Changing a minibinder against a plant Mss4-like protein

The starting design was a 64-residue minibinder that laid its second helix across strands and loops of its target, an Mss4-like protein from flowering plants (Mesangiospermae).

Target sequence: MVNYMLYISGELENLTNFQPRGGVDDPDFTYYFKLKCENCGEVTEKETCVSLNETLPLPKKGTTNLIQKCKFCKREGTVTMIPGRGSPLTNDSSETGKYAPLMVFDCRGYEPLDFAFSSGWKAESMEGTKFEDIDLSGGDFAEYDEKGECPVMISNVRAMFKVVDLSKKNL

Starting design: QEIREMNLAQLEVKEQELRAELAQLGDSEADRRRARQIKMDLKAVEYLMKKHYEEIYARANGLV

Predicted complex (target, then binder):
């Protein structure tokens, strides 16, 4: 079992607090990414989707968010989400190219890769105007902030999965 | 001339000019920076044109 932190970054013009619409632990936000089987190395053809509110029972006890059988080697693995470790991407962090942690994935039998930005994001302008229906499937977002009398933009969005040790206080 | 000072006819010309320039840009870093600025400028132009069209509609229907 390996814990992966999903980190996100992007270029925020006149925007801050870029995050899922319901916050960093949004139960309805859907994460899209591919899985690499640790037994045979095959990568899934389609992106897998998981969210905090979609759970499955495990044979013994507890729950998971995904149970996935490898189409090639038939081995079964799981992806379980662990909330509580994310933070929004701030304007200051984006200006220095930093990443914000978003969500931890406890992966058993799989390695996650190729996170895809889609819809369901929010951000706010530096003047406090809220943009709560941001779709990044096209790679960017631009709008006009009436209060700030200027345009706002998100572009060059990036993500990475990084192995983390949750027993440490600071990740 | 700053975009916020333009009338509707000027904004319509500006929109056409910005879209034409955007279509000619390549993948160099300088072109990427220019494209970002154009996309931001287009949002300002589009917003101001919308405000002008709303004013025209309101006058034509006796709302102002």
């Amino acid at each position: 079992m390996v814990n992966y932190m999903l980190y996100i970054s992007g270029e925020l013009e006149n925007l801050t607090n870029f995050q899922p619409r319901g916050g960093v632990d949004d139960p309805d936000f859907t994460y899209y990414f591919k899985l690499k089987c640790e037994n045979c190395g095959e990568v899934t053809e389609k992106e897998t989707c998981v969210s905090l509110n979609e759970t499955l029972p495990l044979p013994k006890k507890g729950t998971t968010n995904l149970i996935q059988k490898c189409k090639f080697c038939k081995r079964e693995g799981t992806v379980t989400m662990i909330p509580g470790r994310g933070s929004p991407l701030t304007n200051d962090s984006s200006e220095t190219g930093k990443y914000a942690p978003l969500m931890v994935f406890d992966c058993r039998g799989y390695e996650p890769l190729d996170f895809a930005f889609s819809s369901g994001w929010k951000a706010e302008s530096m003047e406090g105007t809220k943009f709560e229906d941001i779709d990044l499937s096209g790679g960017d977002f631009a709008e006009y902030d009436e209060k700030g009398e200027c345009p706002v933009m998100i572009s060059n969005v990036r993500a990475m999965f990084k192995v983390v040790d949750l027993s440490k206080k600071n990740l | 001339q700053e975009i916020r000072e333009m009338n509707l006819a000027q904004l319509e010309v500006k929109e056409q000019e910005l879209r034409a320039e955007l279509a000619q840009l390549g993948d160099s870093e300088a072109d990427r920076r220019r494209a970002r600025q154009i996309k931001m400028d287009l949002k300002a132009v589009e917003y101001l044109m919308k405000k002008h069209y709303e004013e025209i509609y309101a006058r034509a229907n006796g709302l102002v």

The binder's Arg36 formed salt bridges with the target's Glu11 and Glu13, and Lys39 paired with the target's Asp140. Further along the helix, Met40 rested on the target's Glu13, Pro151 and Met153, Lys43 on Ala142 and Glu143, and Ala44 on Tyr144. The binder's Tyr47 lay against the target's Tyr144 and hydrogen-bonded to Glu146.

All structures, and all judgments of whether binding rose, fell or held, came from computation rather than measurement. Each step changed the best design so far, called the reference, and was compared with it.

1. Alanine 44, which touched the target's Tyr144, was changed to lysine. Predicted binding was about the same, and the starting design remained the reference. The lysine also lay against Tyr144, so its extra length and charge apparently found no useful partner.

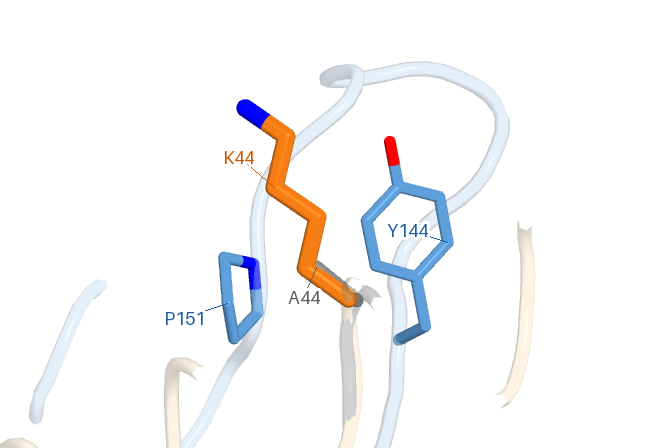
Alanine 44 to lysine near Tyr144 and Pro151, with the old side chain gray, the new one orange and target residues blue. Only one of the repeated predictions is pictured each time, with dashes for its possible hydrogen bonds; a bond that most other predictions lack is treated as absent in the text.

2. Methionine 40, resting on the target's Glu13, Pro151 and Met153, was changed to tyrosine. The result was a better predicted binder and became the reference. Tyrosine kept Glu13 and Pro151, left Met153 and hydrogen-bonded to the target's Asn14. The binder's Lys43 and Ala44 also settled onto Pro151, though Ala44 left Tyr144 and Lys39 left Met153. Closer packing around the proline may have helped.

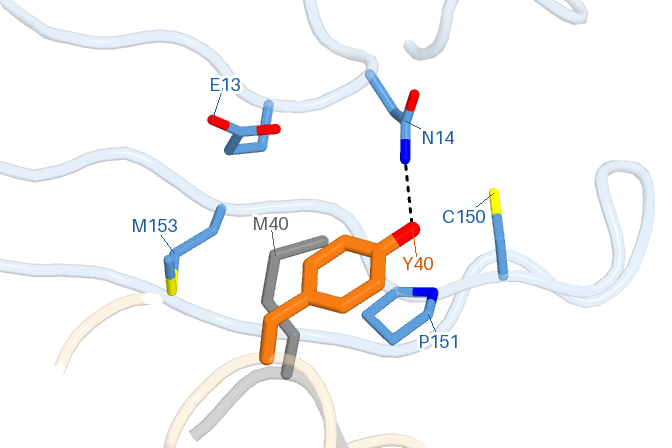
Methionine 40 to tyrosine, with the target's Glu13, Asn14, Pro151 and Met153.

3. Tyrosine 40, with its packing on the target's Glu13 and Pro151 and its bond to Asn14, was changed to lysine. This was an equally good predicted binder, and tyrosine stayed. Lysine lay across Glu13, Pro151 and Met153 and formed a salt bridge with Glu13. That pairing may have offset losses, including the Asn14 bond and the bridge from the binder's Arg36 to Glu11.

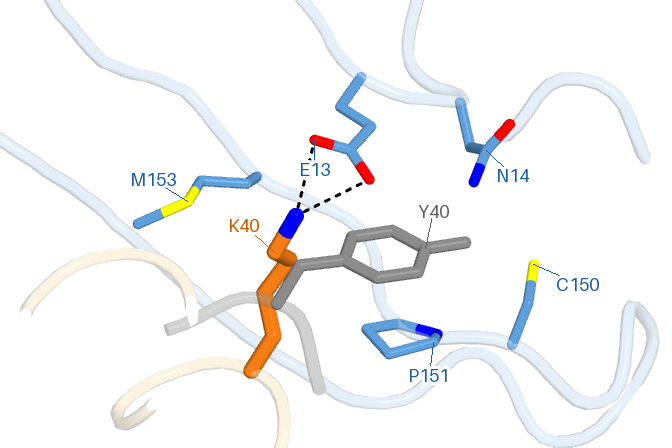
Tyrosine 40 to lysine, with the target's Glu13, Asn14, Pro151 and Met153.

4. Arginine 36, which in the reference paired with the target's Glu11 and touched Met153, was changed to lysine. A better predicted binder emerged, and the change was kept. Lysine formed salt bridges with both Glu11 and Glu13, packed against them and retained Met153. Its compact charged tip probably fitted between the glutamates better than arginine's broad guanidinium group.

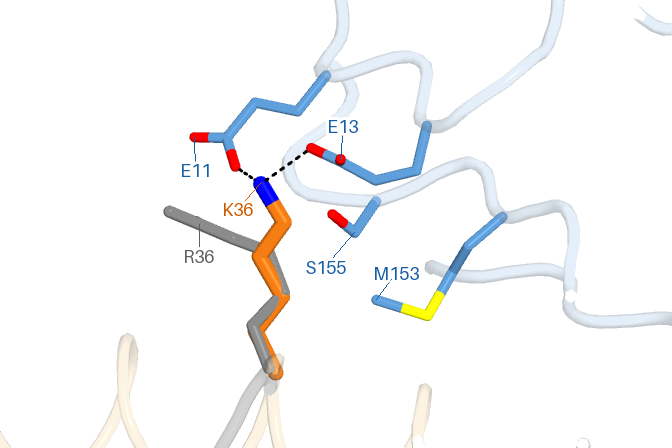
Arginine 36 to lysine, with the target's Glu11, Glu13 and Met153.

5. Lysine 39 was changed to asparagine, and tyrosine 40 to tryptophan. The lysine had paired with the target's Asp140, while the tyrosine had contacted Glu13, Asn14 and Pro151. The variant was a far poorer predicted binder and was dropped. It could not be placed reliably on the target, so no new contacts could be read. Lost charge, excess bulk or both might have been responsible.

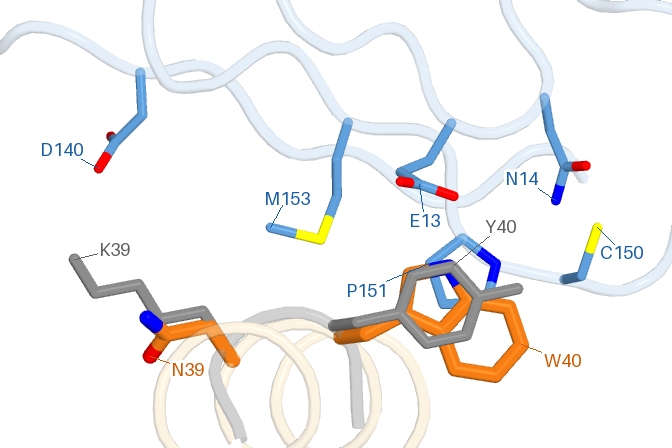
Lysine 39 to asparagine and tyrosine 40 to tryptophan, with the target's Glu13, Asn14, Asp140 and Pro151.

6. Alanine 44, now against the target's Pro151, was changed to glycine. The design was neither a better nor a poorer predicted binder, so alanine remained. Glycine only grazed Tyr144 and Pro151, suggesting that the alanine's methyl group contributed little.

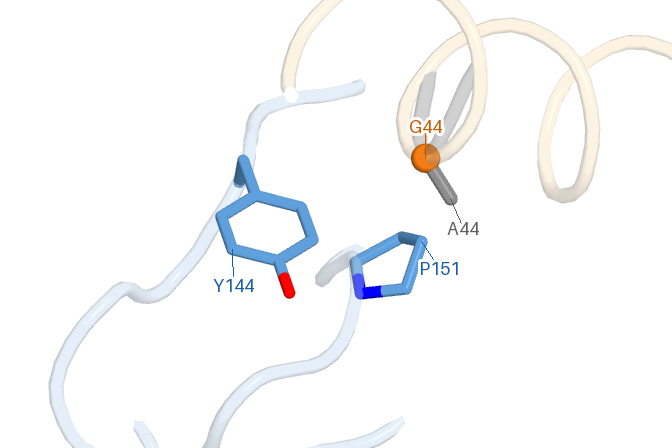
Alanine 44 to glycine, beside the target's Tyr144 and Pro151.

7. Lysine 36, which bridged the target's Glu11 and Glu13 and touched Met153, was changed to tyrosine. This made a far poorer predicted binder, and lysine was retained. Tyrosine hydrogen-bonded to Glu13 and packed on Met153 and Ser155, but the salt bridges were gone. A neutral ring was apparently no substitute for a positive charge between acidic side chains.

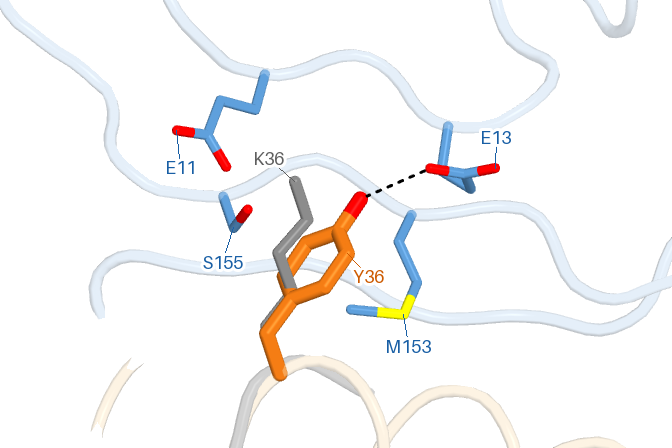
Lysine 36 to tyrosine, with the target's Glu11, Glu13, Met153 and Ser155.

8. Arginine 4, in a loop near the binder's N-terminus, was changed to tryptophan. In the reference it had formed a salt bridge with the target's Glu149. The outcome was a far poorer predicted binder, which was discarded. Tryptophan found no lasting contact with the target. Losing a positive charge near this acidic surface may have mattered, as may the large hydrophobic ring that replaced it.

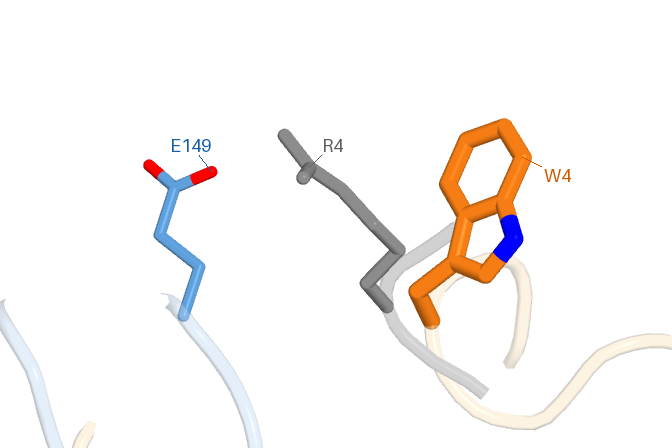
Arginine 4 to tryptophan, near the target's Glu149.

9. Alanine 44, still touching the target's Pro151, was changed to methionine. The design was a poorer predicted binder and was set aside. Methionine also touched Pro151, but the binder's Tyr40 lost its bond to Asn14. The larger side chain may have nudged the helix out of place. Lysine had been tolerated here in the Met40 design, so length alone was an unlikely cause.

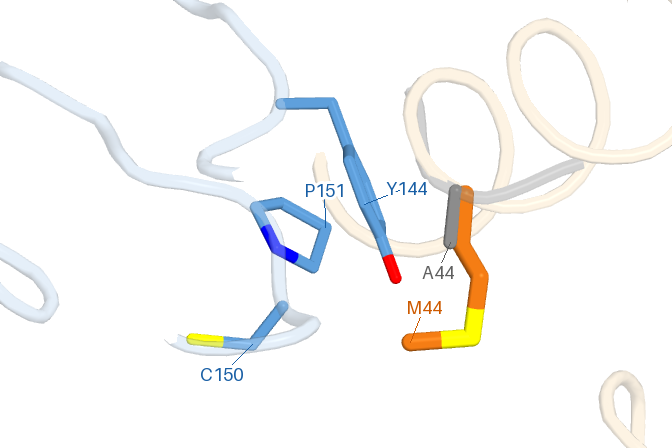
Alanine 44 to methionine, beside the target's Tyr144 and Pro151.

10. Arginine 32 was changed to phenylalanine, and lysine 43 to alanine. The arginine had no stable target contact, whereas the lysine lay along the target's Ala142, Glu143, Tyr144 and Pro151. Together they gave a better predicted binder, the new reference. Phe32 packed on the target's Asn156, and Ala43 kept Glu143 and Pro151. The binder's Arg33 gained a salt bridge with Glu11, and Lys39 touched Met153. The helix may have seated more snugly, but neither change could be credited separately.

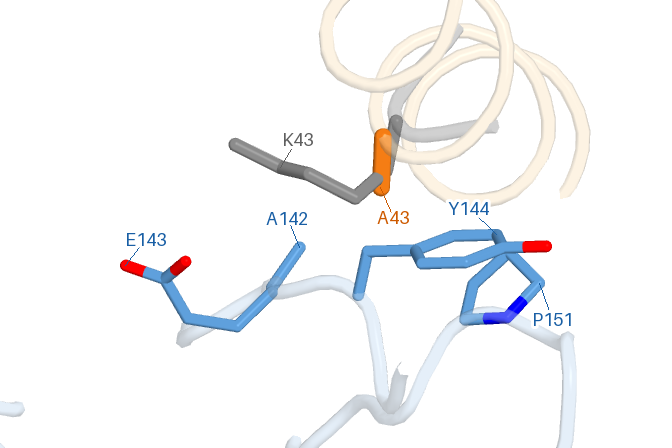
Lysine 43 to alanine, with the target's Ala142, Glu143, Tyr144 and Pro151.

11. Lysine 14 in the binder's first helix was changed to tyrosine, and alanine 44 to leucine. The lysine had no regular target partner, and the alanine touched the target's Tyr144 and Pro151. The pair produced a poorer predicted binder and was not kept. Tyr14 likewise found no partner, and Leu44 touched only Tyr144. The binder's Arg4 gained a hydrogen bond to Tyr144, but Arg33 lost Glu11 and Tyr40 lost Asn14. Either change could have disturbed the fit.

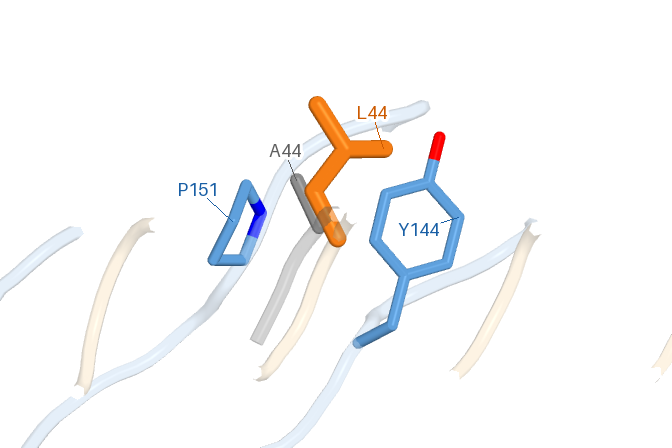
Alanine 44 to leucine as part of the paired change, beside the target's Tyr144 and Pro151.

12. Alanine 44, against the target's Tyr144 and Pro151, was changed to leucine on its own. This too was a poorer predicted binder, leaving the reference in place. Leucine again touched Tyr144 without Pro151, and the binder's Tyr40 again lost Asn14. Leucine was therefore enough to lower predicted binding. As with methionine, hydrophobic bulk seemed to unsettle the neighboring packing.

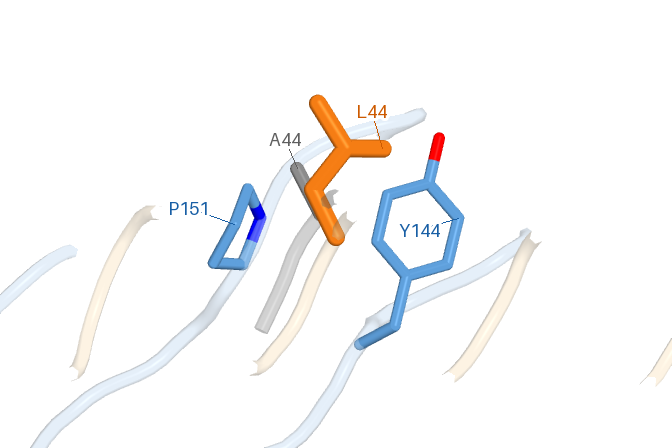
Alanine 44 to leucine alone, beside the target's Tyr144 and Pro151.

13. Tyrosine 40, packed on the target's Glu13 and Pro151 and bonded to Asn14, was changed to phenylalanine. The two designs were comparable predicted binders, and tyrosine stayed. Phenylalanine covered Glu13, Pro151 and Met153 without any hydrogen bond. The Asn14 bond thus appeared dispensable, and its loss in steps 9, 11 and 12 was more likely a sign of a shifted fit than the cause of those outcomes.

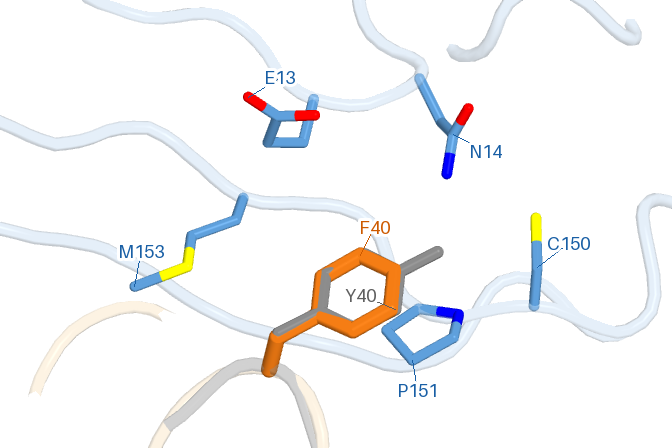
Tyrosine 40 to phenylalanine, with the target's Glu13, Asn14, Pro151 and Met153.

14. Arginine 33, which formed a salt bridge with the target's Glu11, was changed to glutamate. The reversal yielded a poorer predicted binder and was rejected. The new carboxylate sat close to Glu11, and the binder's Lys36 lost Glu13 while gaining contact with Ser155. Repulsion probably disrupted the surrounding charge pairs.

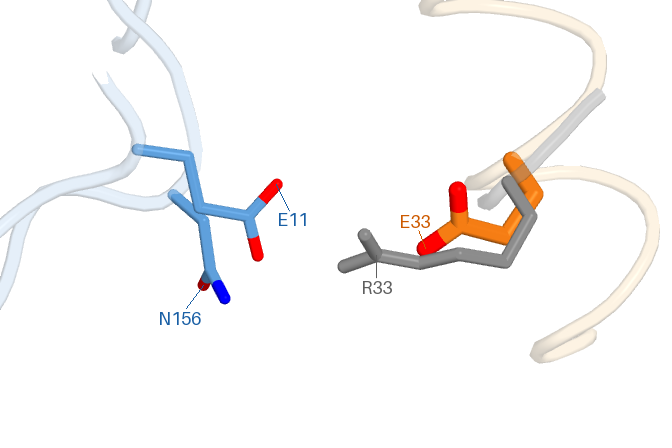
Arginine 33 to glutamate, with the target's Glu11 and Asn156.

15. Arginine 4, which had no persistent target contact in this reference, was changed to lysine. Predicted binding held level, so arginine remained. Lysine hydrogen-bonded to the backbone of the target's Glu149. Either basic residue seemed acceptable, but with the earlier salt bridge so changeable, the contacts did not fully explain the large drop with tryptophan.

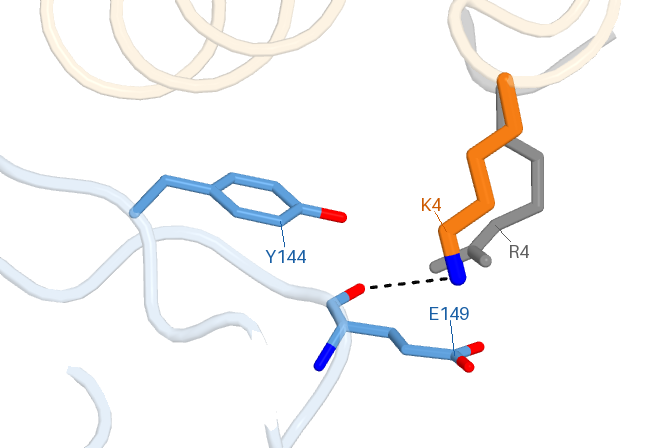
Arginine 4 to lysine, near the target's Tyr144 and Glu149.

16. Lysine 39, paired with the target's Asp140 and resting on Met153, was changed to arginine. The variant was a poorer predicted binder, and lysine was kept. Arginine made only glancing contact with either partner. The charge was unchanged, so side-chain shape and reach probably made the difference.

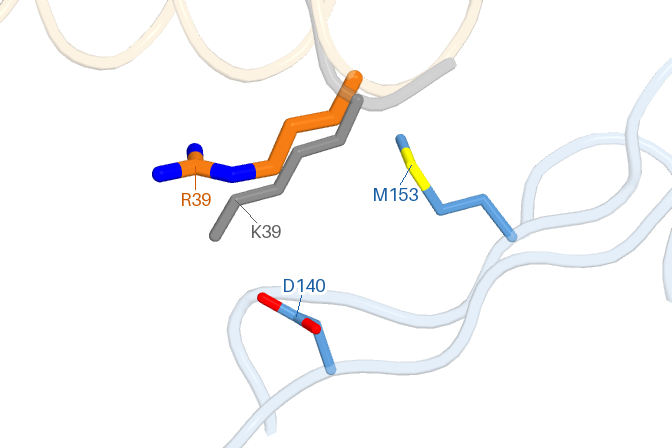
Lysine 39 to arginine, with the target's Asp140 and Met153.

The best design overall was the reference from step 10. It carried methionine 40 to tyrosine, arginine 36 to lysine, arginine 32 to phenylalanine and lysine 43 to alanine. It was a far better predicted binder than the start, with a confidently modelled interface.

Final design: QEIREMNLAQLEVKEQELRAELAQLGDSEADFRRAKQIKYDLAAVEYLMKKHYEEIYARANGLV

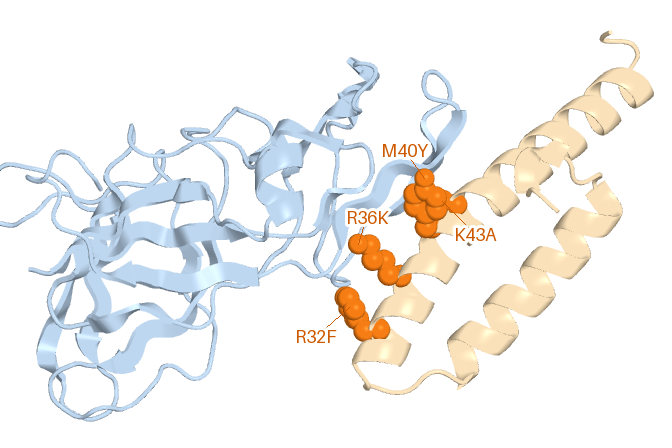
The whole final complex, with the target pale blue, the binder pale orange and side chains that differ from the start as orange spheres.

Against this target, the predictions favored a helix that brought positive charge to the acidic residues and packed closely over Pro151 and Met153. Binder positions 33 and 36 served the target's Glu11 and Glu13, and position 39 served Asp140. Arginine suited 33, while lysine outdid arginine at both 36 and 39. Position 40 favored tyrosine over methionine, with phenylalanine and lysine comparable to tyrosine. Phe32 on the target's Asn156 and Ala43 on Glu143 and Pro151 were favored as a pair. Position 44 was well served by a small residue, and position 4 by a basic one. The binder's Tyr47 contacted Tyr144 and Glu146 in both the starting and final designs, but was never varied.

The predictions argued against an acidic residue at 33, tyrosine at 36, arginine at 39, methionine or leucine at 44, tryptophan at 4, and the combination of asparagine at 39 with tryptophan at 40.